# Designing a minibinder against a bS18 acetyltransferase

The target was [ribosomal protein bS18]-alanine N-acetyltransferase from an unclassified Nitrospirota bacterium, possibly a single domain of it.

Target sequence: MPEILIREMQVSDIPDVLQIEHMSFTTPWSKDAFLNEIHKLYSFTKVAVLGDNIIGYICINHIMDEGHILNLAVHPDFRRQGIATKLVEDVLNGFKEIDCRHLYLEVRVSNLEAKKFYERLGFRVMGTKKDYYTYPIEDAVIMMRGL

Starting 66-residue minibinder: MEIRDVFLDWYKIGDRVLVELEFEIYDPETGELSTETEEEDLTIEEFEELLKELKDNYFIFFRPPQ

The predicted pose of the binder on its target:
């Protein structure tokens, strides 16, 4: 069986990334948002690859010793196979090399599955942000873990 | 007036950085929240100085959100 590989996102990956993005979110990022993240200072963009297929991705910004997961998705046909865990763990390992000490993220308050996923990875709730999301309007839970 | 949260995004354009800031502002006299936006065209050094100032004073949310 081919193994899942994690590597840097490339511009040529964006069509496949957008397909997953549109399947995953009600307010998907645009092509230009992904292009910006690939070329951005203080950004990590990674894809999970099975054979030649893009099956997941993660986008992160970091400032000094703090990082922030902006986007994490796995192709619906490949969920529940540990791919999101591999993406997050790859980033955590990379953060040890750049002296990052805290990693933050947001999830919809209703997204109990994502909350449990991040709790298993050592994230804890640190607060909420009212009306952070749209379509529908919804509060975010802000989560953090130390490194 | 009190800034509560800052939303931040940036775009590298050659050796310069276009920074988008959105400030969520609380008025304790009225109890109202408002939003002010700024764009700054900075050198990388100026951007890094801005980042240190923002991190020292605010919790930063990053754009683009989902």
């Amino acid at each position: 069986m081919p193994e899942i590989l994690i590597r840097e996102m490339q511009v040529s990956d964006i069509p496949d990334v957008l397909q997953i993005e549109h399947m995953s979110f009600t307010t998907p990022w645009s092509k230009d948002a992904f292009l910006n993240e690939i070329h951005k200072l203080y950004s990590f963009t990674k894809v999970a690859v099975l054979g030649d297929n893009i099956i997941g991705y993660i986008c992160i910004n970091h400032i000094m010793d703090e990082g922030h997961i902006l986007n994490l998705a796995v192709h619906p046909d490949f969920r529940r196979q540990g791919i999101a865990t591999k993406l997050v763990e790859d980033v955590l390992n990379g953060f040890k090399e750049i002296d990052c000490r805290h990693l933050y993220l947001e999830v919809r308050v209703s997204n109990l599955e994502a909350k449990k996923f991040y709790e298993r990875l050592g994230f804890r709730v640190m607060g909420t942000k009212k009306d952070y999301y749209t379509y529908p309007i919804e509060d975010a839970v802000i989560m953090m873990r130390g490194l | 007036m009190e800034i509560r949260d800052v939303f931040l995004d940036w775009y590298k354009i050659g050796d310069r950085v276009l920074v988008e800031l959105e400030f969520e502002i609380y008025d304790p006299e009225t109890g109202e929240l408002s939003t002010e936006t700024e764009e700054e065209d900075l050198t990388i050094e100026e951007f890094e100085e801005l980042l240190k100032e923002l991190k020292d004073n605010y919790f930063i949310f990053f754009r683009p959100p989902q």

The site combined exposed hydrophobic residues (L41, Y42, M64), a strand surface (N61, I63, H68, L70) and a patch around K129, Y132 and I142. Nothing was measured in a laboratory: every structure and effect was computed. Each mutant was compared with its parent, the best design so far, and all edits were in the binder.

## 1. P64->G

The model suggested that P64->G may render the binder less potent than the parent. This loop proline had grazed target W29, whereas glycine made no steady contact. Added flexibility may have been costly in this setting.

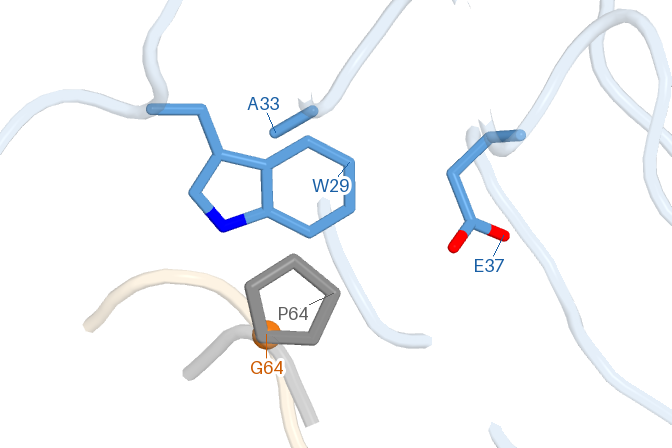
P64->G near target W29, A33 and E37, with the old side chain gray, the new one orange and target residues blue. In every panel, a dashed line is a polar contact in that particular model; the text counts only contacts that most of the models share.

## 2. D5->Y, Y11->W, E32->T

The predicted effect of these edits on binding was negative. In the first strand, Y5 packed against target K129 but could not replace the aspartate's salt bridge, and W11 lost the tyrosine's contact with target N36. Position 32 had no steady contact either way. Either loss could have mattered.

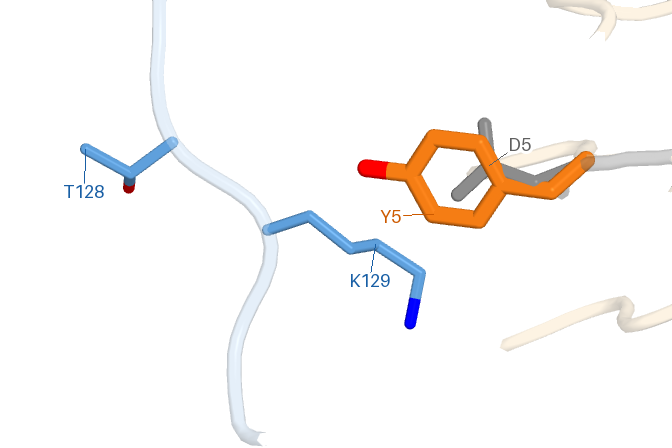
D5->Y beside target T128 and K129.

## 3. Y11->H, I44->F, F61->R

This mutant's predicted binding fell far below the parent's. H11 added a hydrogen bond to target N36, and helix residue F44 reached target Y42 as well as L41. However, loop residue F61 had packed against target K129, Y132 and I142, while arginine only brushed the first two. Binder F7 also lost target Y132. Replacing a ring with a positive charge beside a lysine was the likeliest cause, though it was not tested alone.

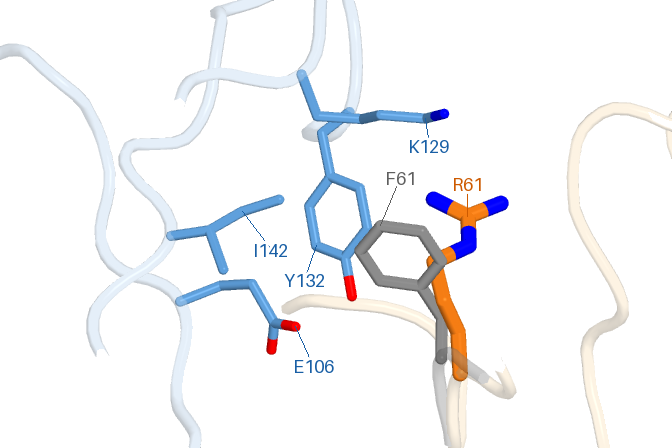
F61->R among target E106, K129, Y132 and I142.

## 4. F59->A, F61->Y, P65->Y

Together, these loop edits made for an essentially unchanged binder in the predictions. A59 gave up packing on target Y104 and M126, while Y61 kept the phenylalanine's partners, suggesting that either ring fitted. Position 65 moved from target Y132 to W29, and binder F7 gained target K129. Gains may have offset losses.

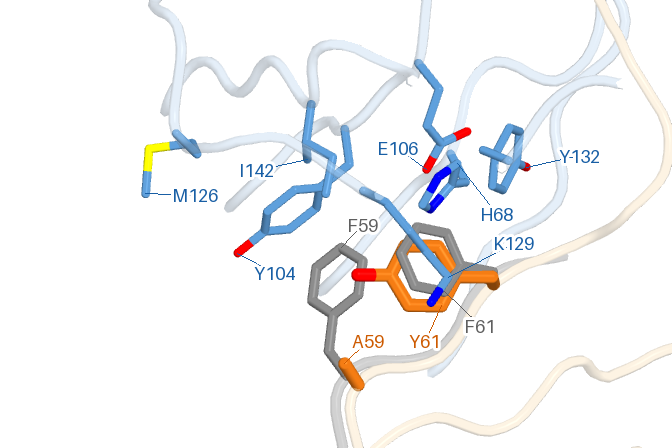
F61->Y and F59->A, with target residues including Y104, M126, K129 and Y132.

## 5. P64->G, Q66->L

In the computational screen, this pair was predicted to weaken binding. G64, like proline, only skimmed target W29. The terminal glutamine had rested on target F25, whereas leucine lay against target T27 and formed a backbone hydrogen bond to it. Because P64->G alone had already fared worse, leucine's contribution was unclear.

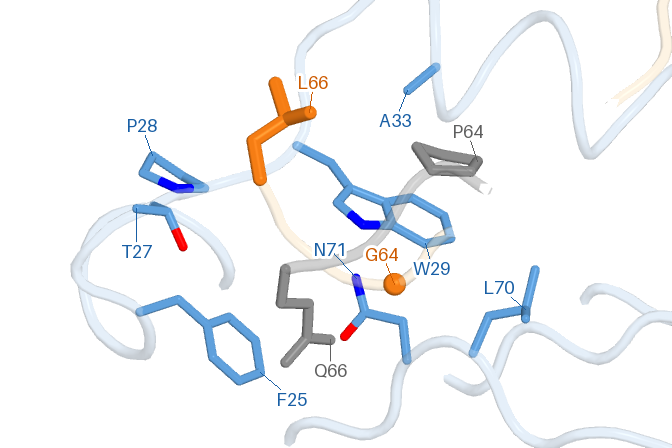
Q66->L and P64->G near target F25, T27 and W29.

## 6. E48->D

E48->D was predicted to make the binder more potent, and this mutant became the parent. The helix glutamate had both packed against and hydrogen-bonded to target Y42, while aspartate kept only the hydrogen bond. The shorter side chain may have held that bond with less freedom to lose, but the contacts alone did not explain the gain.

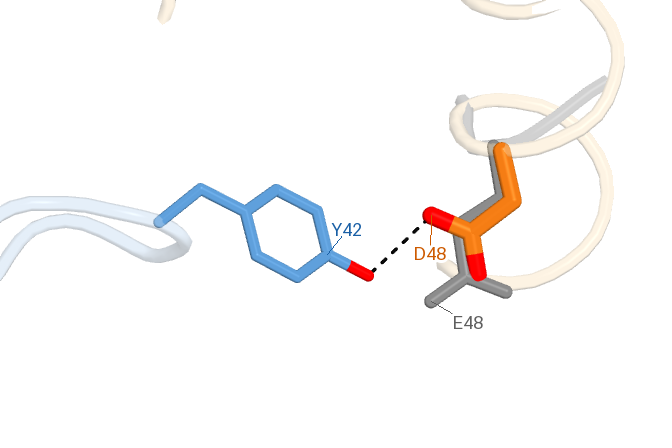
E48->D beside target Y42.

## 7. L8->W, F61->R, F62->Y

The computed effect on binding was strongly negative. The mutant could not be placed reliably on the target, so its contacts were unknown. In the parent, strand residue L8 had grazed target I63, F61 had occupied the patch around target Y132, and F62 had packed on target N61, I63, H68 and L70. Arginine at 61 was again suspect, although the bulkier W8 or more polar Y62 could have contributed.

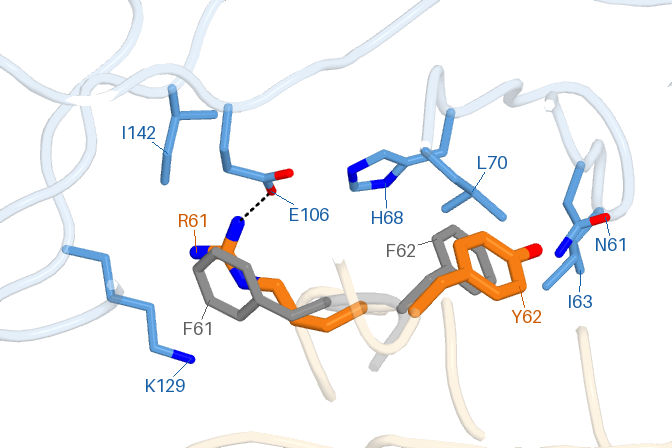
F62->Y and F61->R, with target residues including I63, H68, L70 and K129.

## 8. Y11->I, E24->V, K52->M

This mutant was predicted to underperform the parent. I11 scarcely reached target N36, and V24, in the second strand, lost the glutamate's salt bridge to target K129. In the helix, M52 packed on target M64 as lysine had. As in mutant 2, the packing at 11 and a salt bridge were lost together, so their effects could not be separated.

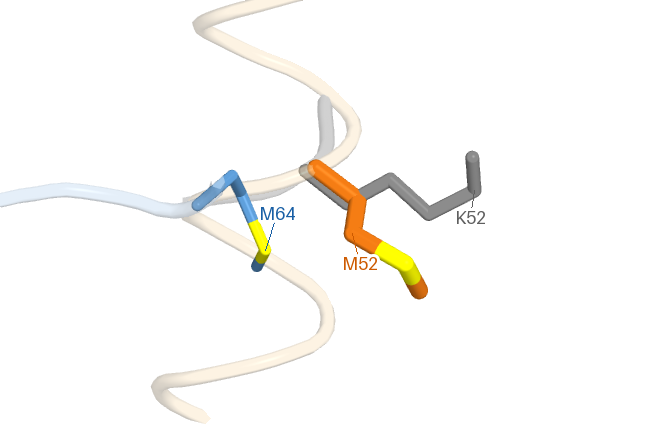
K52->M beside target M64.

## 9. W10->Y, L51->M, K52->Y

These edits made for a worse predicted binder. Strand residue Y10 kept the tryptophan's hydrogen bonds and its packing on target K40, but lost target N61 and I63 while gaining L41. M51 retained target I63 but lost Y42, which binder D48 now packed against. Y52 stayed on target M64. The smaller ring and reshaped helix face may have fitted less snugly.

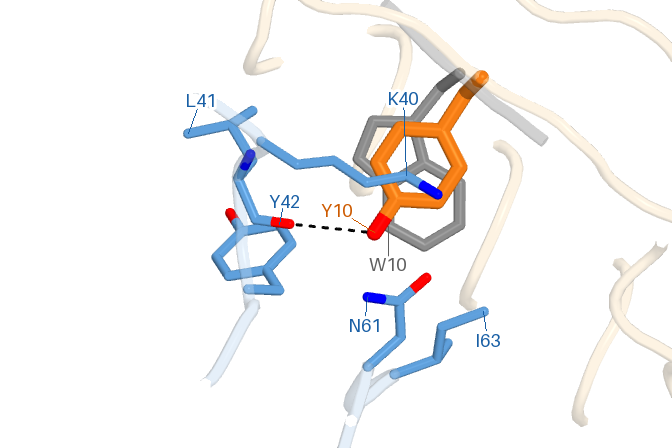
W10->Y among target K40, L41, Y42, N61 and I63.

## 10. K12->L

K12->L was predicted to leave binding about the same, and the parent stayed. Both side chains packed from the first strand onto target L41, so lysine's hydrocarbon stem apparently served as well as leucine.

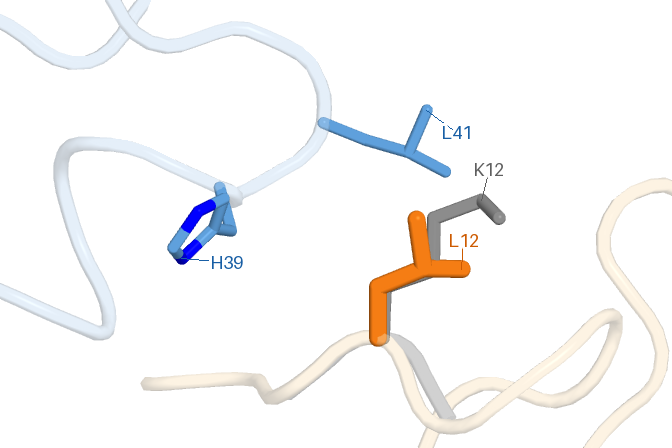
K12->L near target H39 and L41.

## 11. D9->N, K12->L, P65->A

These edits were predicted to raise potency, and all were carried forward. Strand residue D9 had formed a salt bridge with target K40 but sat near the like-charged target E37. Neutral asparagine hydrogen-bonded to that lysine without the repulsion. L12 stayed on target L41. A65 packed on target A33, where proline had only grazed target W29, and binder Q66 gained a backbone hydrogen bond to target S30. Since K12->L alone had been neutral, the benefit probably came from position 9, position 65 or both.

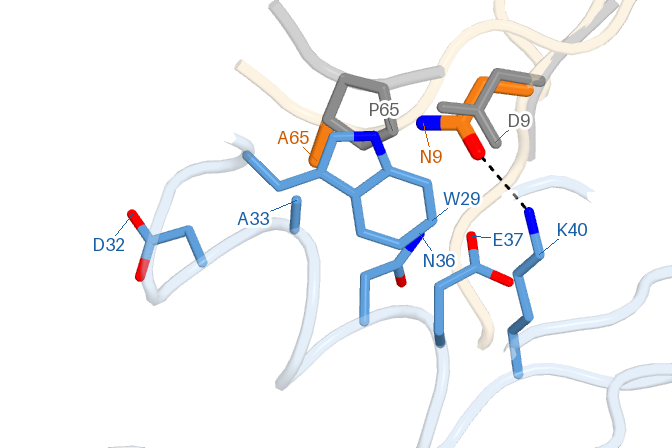
D9->N and P65->A, with target residues including W29, A33, E37 and K40.

## 12. R63->I, P64->G

The predicted effect of this pair was positive, giving a new parent. Binder position 63 made no steady contact before or after. G64 exchanged proline's packing on target W29 for a backbone hydrogen bond. Binder D5 and F7 gained packing on target K129, F59 traded target I142 for H68, and Q66 lost its bond to target S30. Glycine had appeared in two weaker mutants, so its value probably depended on context, perhaps the new neighbours I63 and A65.

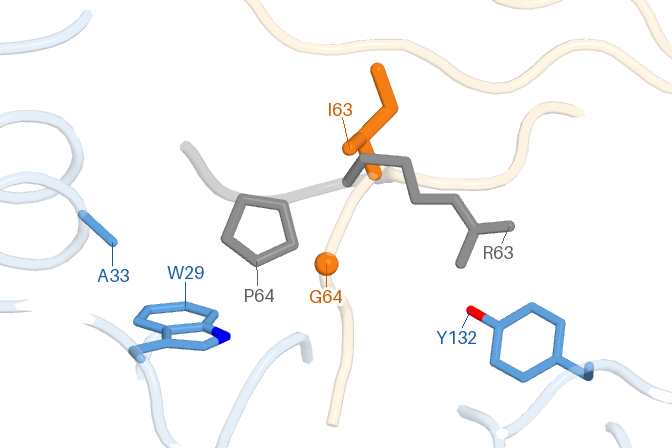
P64->G and R63->I near target W29, A33 and Y132.

## 13. D48->E

This reversion's predicted binding fell far short of the parent's. Glutamate lost the hydrogen bond to target Y42 and packed on target M64 as the binder shifted. Binder F7 moved from target Y132 to I142, W10 gained target H62 and I63, and D5 lost its salt bridge to target K129. Glutamate had reached Y42 in the starting design, so the extra methylene seemed more disruptive in this background.

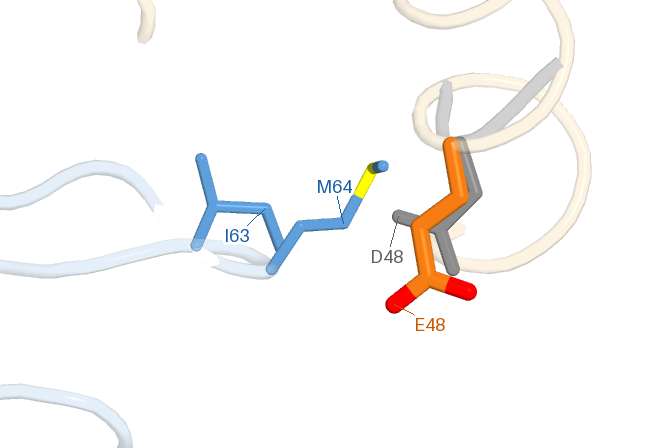
D48->E near target I63 and M64, with the old binder laid onto the new pose.

## 14. F59->M

F59->M made for a much worse predicted binder. The ring had packed on target H68 and Y104, while methionine found no steady partner. Binder D5 also lost packing on target K129, and K52 on target M64. The ring may have anchored this version of the loop, although alanine had been tolerated alongside other edits in mutant 4.

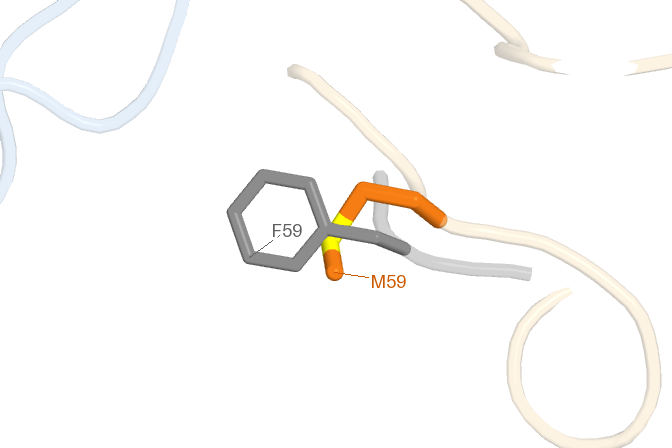
F59->M, with the old binder laid onto the new pose and no target residue close enough to draw.

## 15. Y11->F, L12->M

The screen predicted little change in binding from this pair, and neither edit was kept. F11 still packed on target N36, suggesting that the hydroxyl was dispensable. M12 touched target K40 as well as L41, without evident benefit.

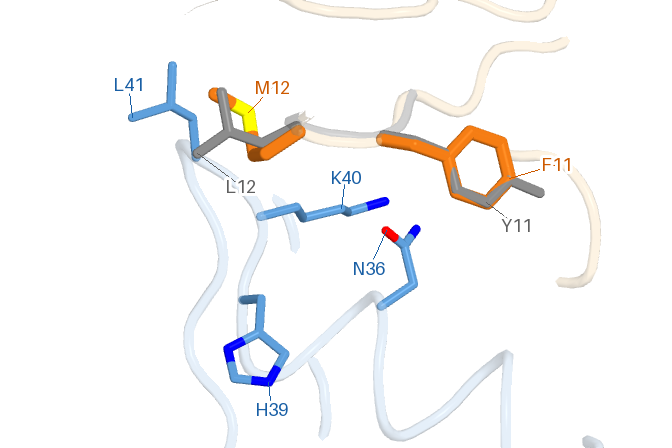
L12->M and Y11->F near target N36, H39, K40 and L41.

## 16. Y26->V

Y26->V was predicted to leave the binder about equally potent, so the parent stayed. Neither residue at this second-strand position made steady contact with the target. Binder D5 lost packing on target K129 at no apparent cost.

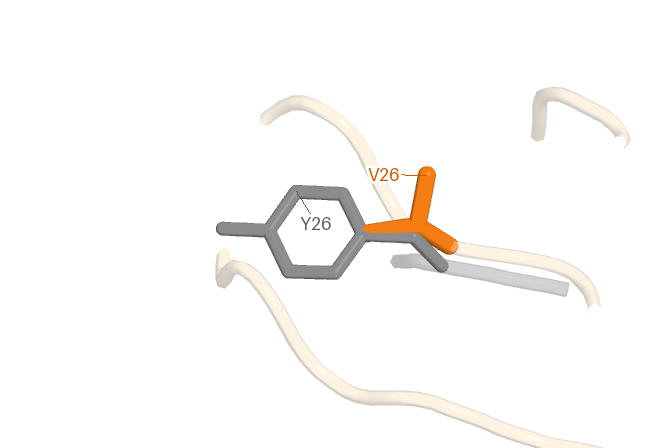
Y26->V, with no target residue close enough to draw.

## What this target wants from a binder

The best design was mutant 12, carrying D9->N, K12->L, E48->D, R63->I, P64->G and P65->A. Its interface was modelled confidently, and its predicted binding was far better than the starting design's.

Final sequence: MEIRDVFLNWYLIGDRVLVELEFEIYDPETGELSTETEEEDLTIEEFDELLKELKDNYFIFFIGAQ

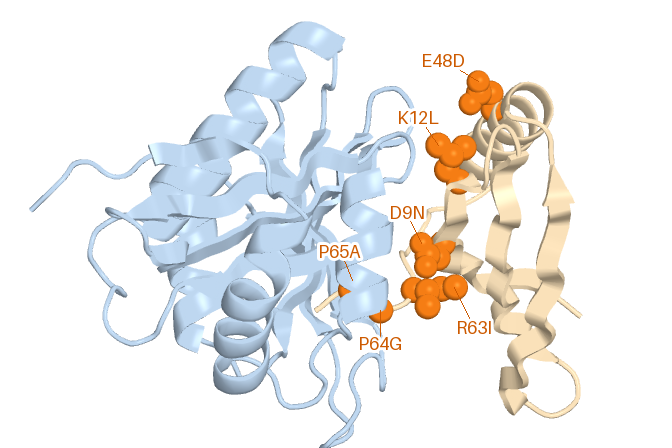
The final complex, with the target pale blue, the binder pale orange and side chains differing from the start as orange spheres.

The predictions favored aromatic residues in the binder's loop: F59 against target H68 and Y104, F61 or possibly tyrosine against target Y132 and I142, and F62 on the target's strand surface. The tail did best with I63, G64 and A65 together, ending in Q66, which hydrogen-bonded to target E21, T27, L70 and Y133.

On the binder's strands, they favored acidic D5 and E24 beside target K129, neutral N9 near target E37 and K40, W10 against target K40 and N61, and tyrosine or phenylalanine at 11. Position 12 accepted several side chains able to pack on target L41. In the helix, the short D48 suited target Y42, with L51 packing alongside.

The clearest edits to avoid in the final background were D48->E and F59->M. The predictions also argued against glycine at 64 in the original loop and, from combined edits only, against arginine at 61 or removing the acids beside target K129.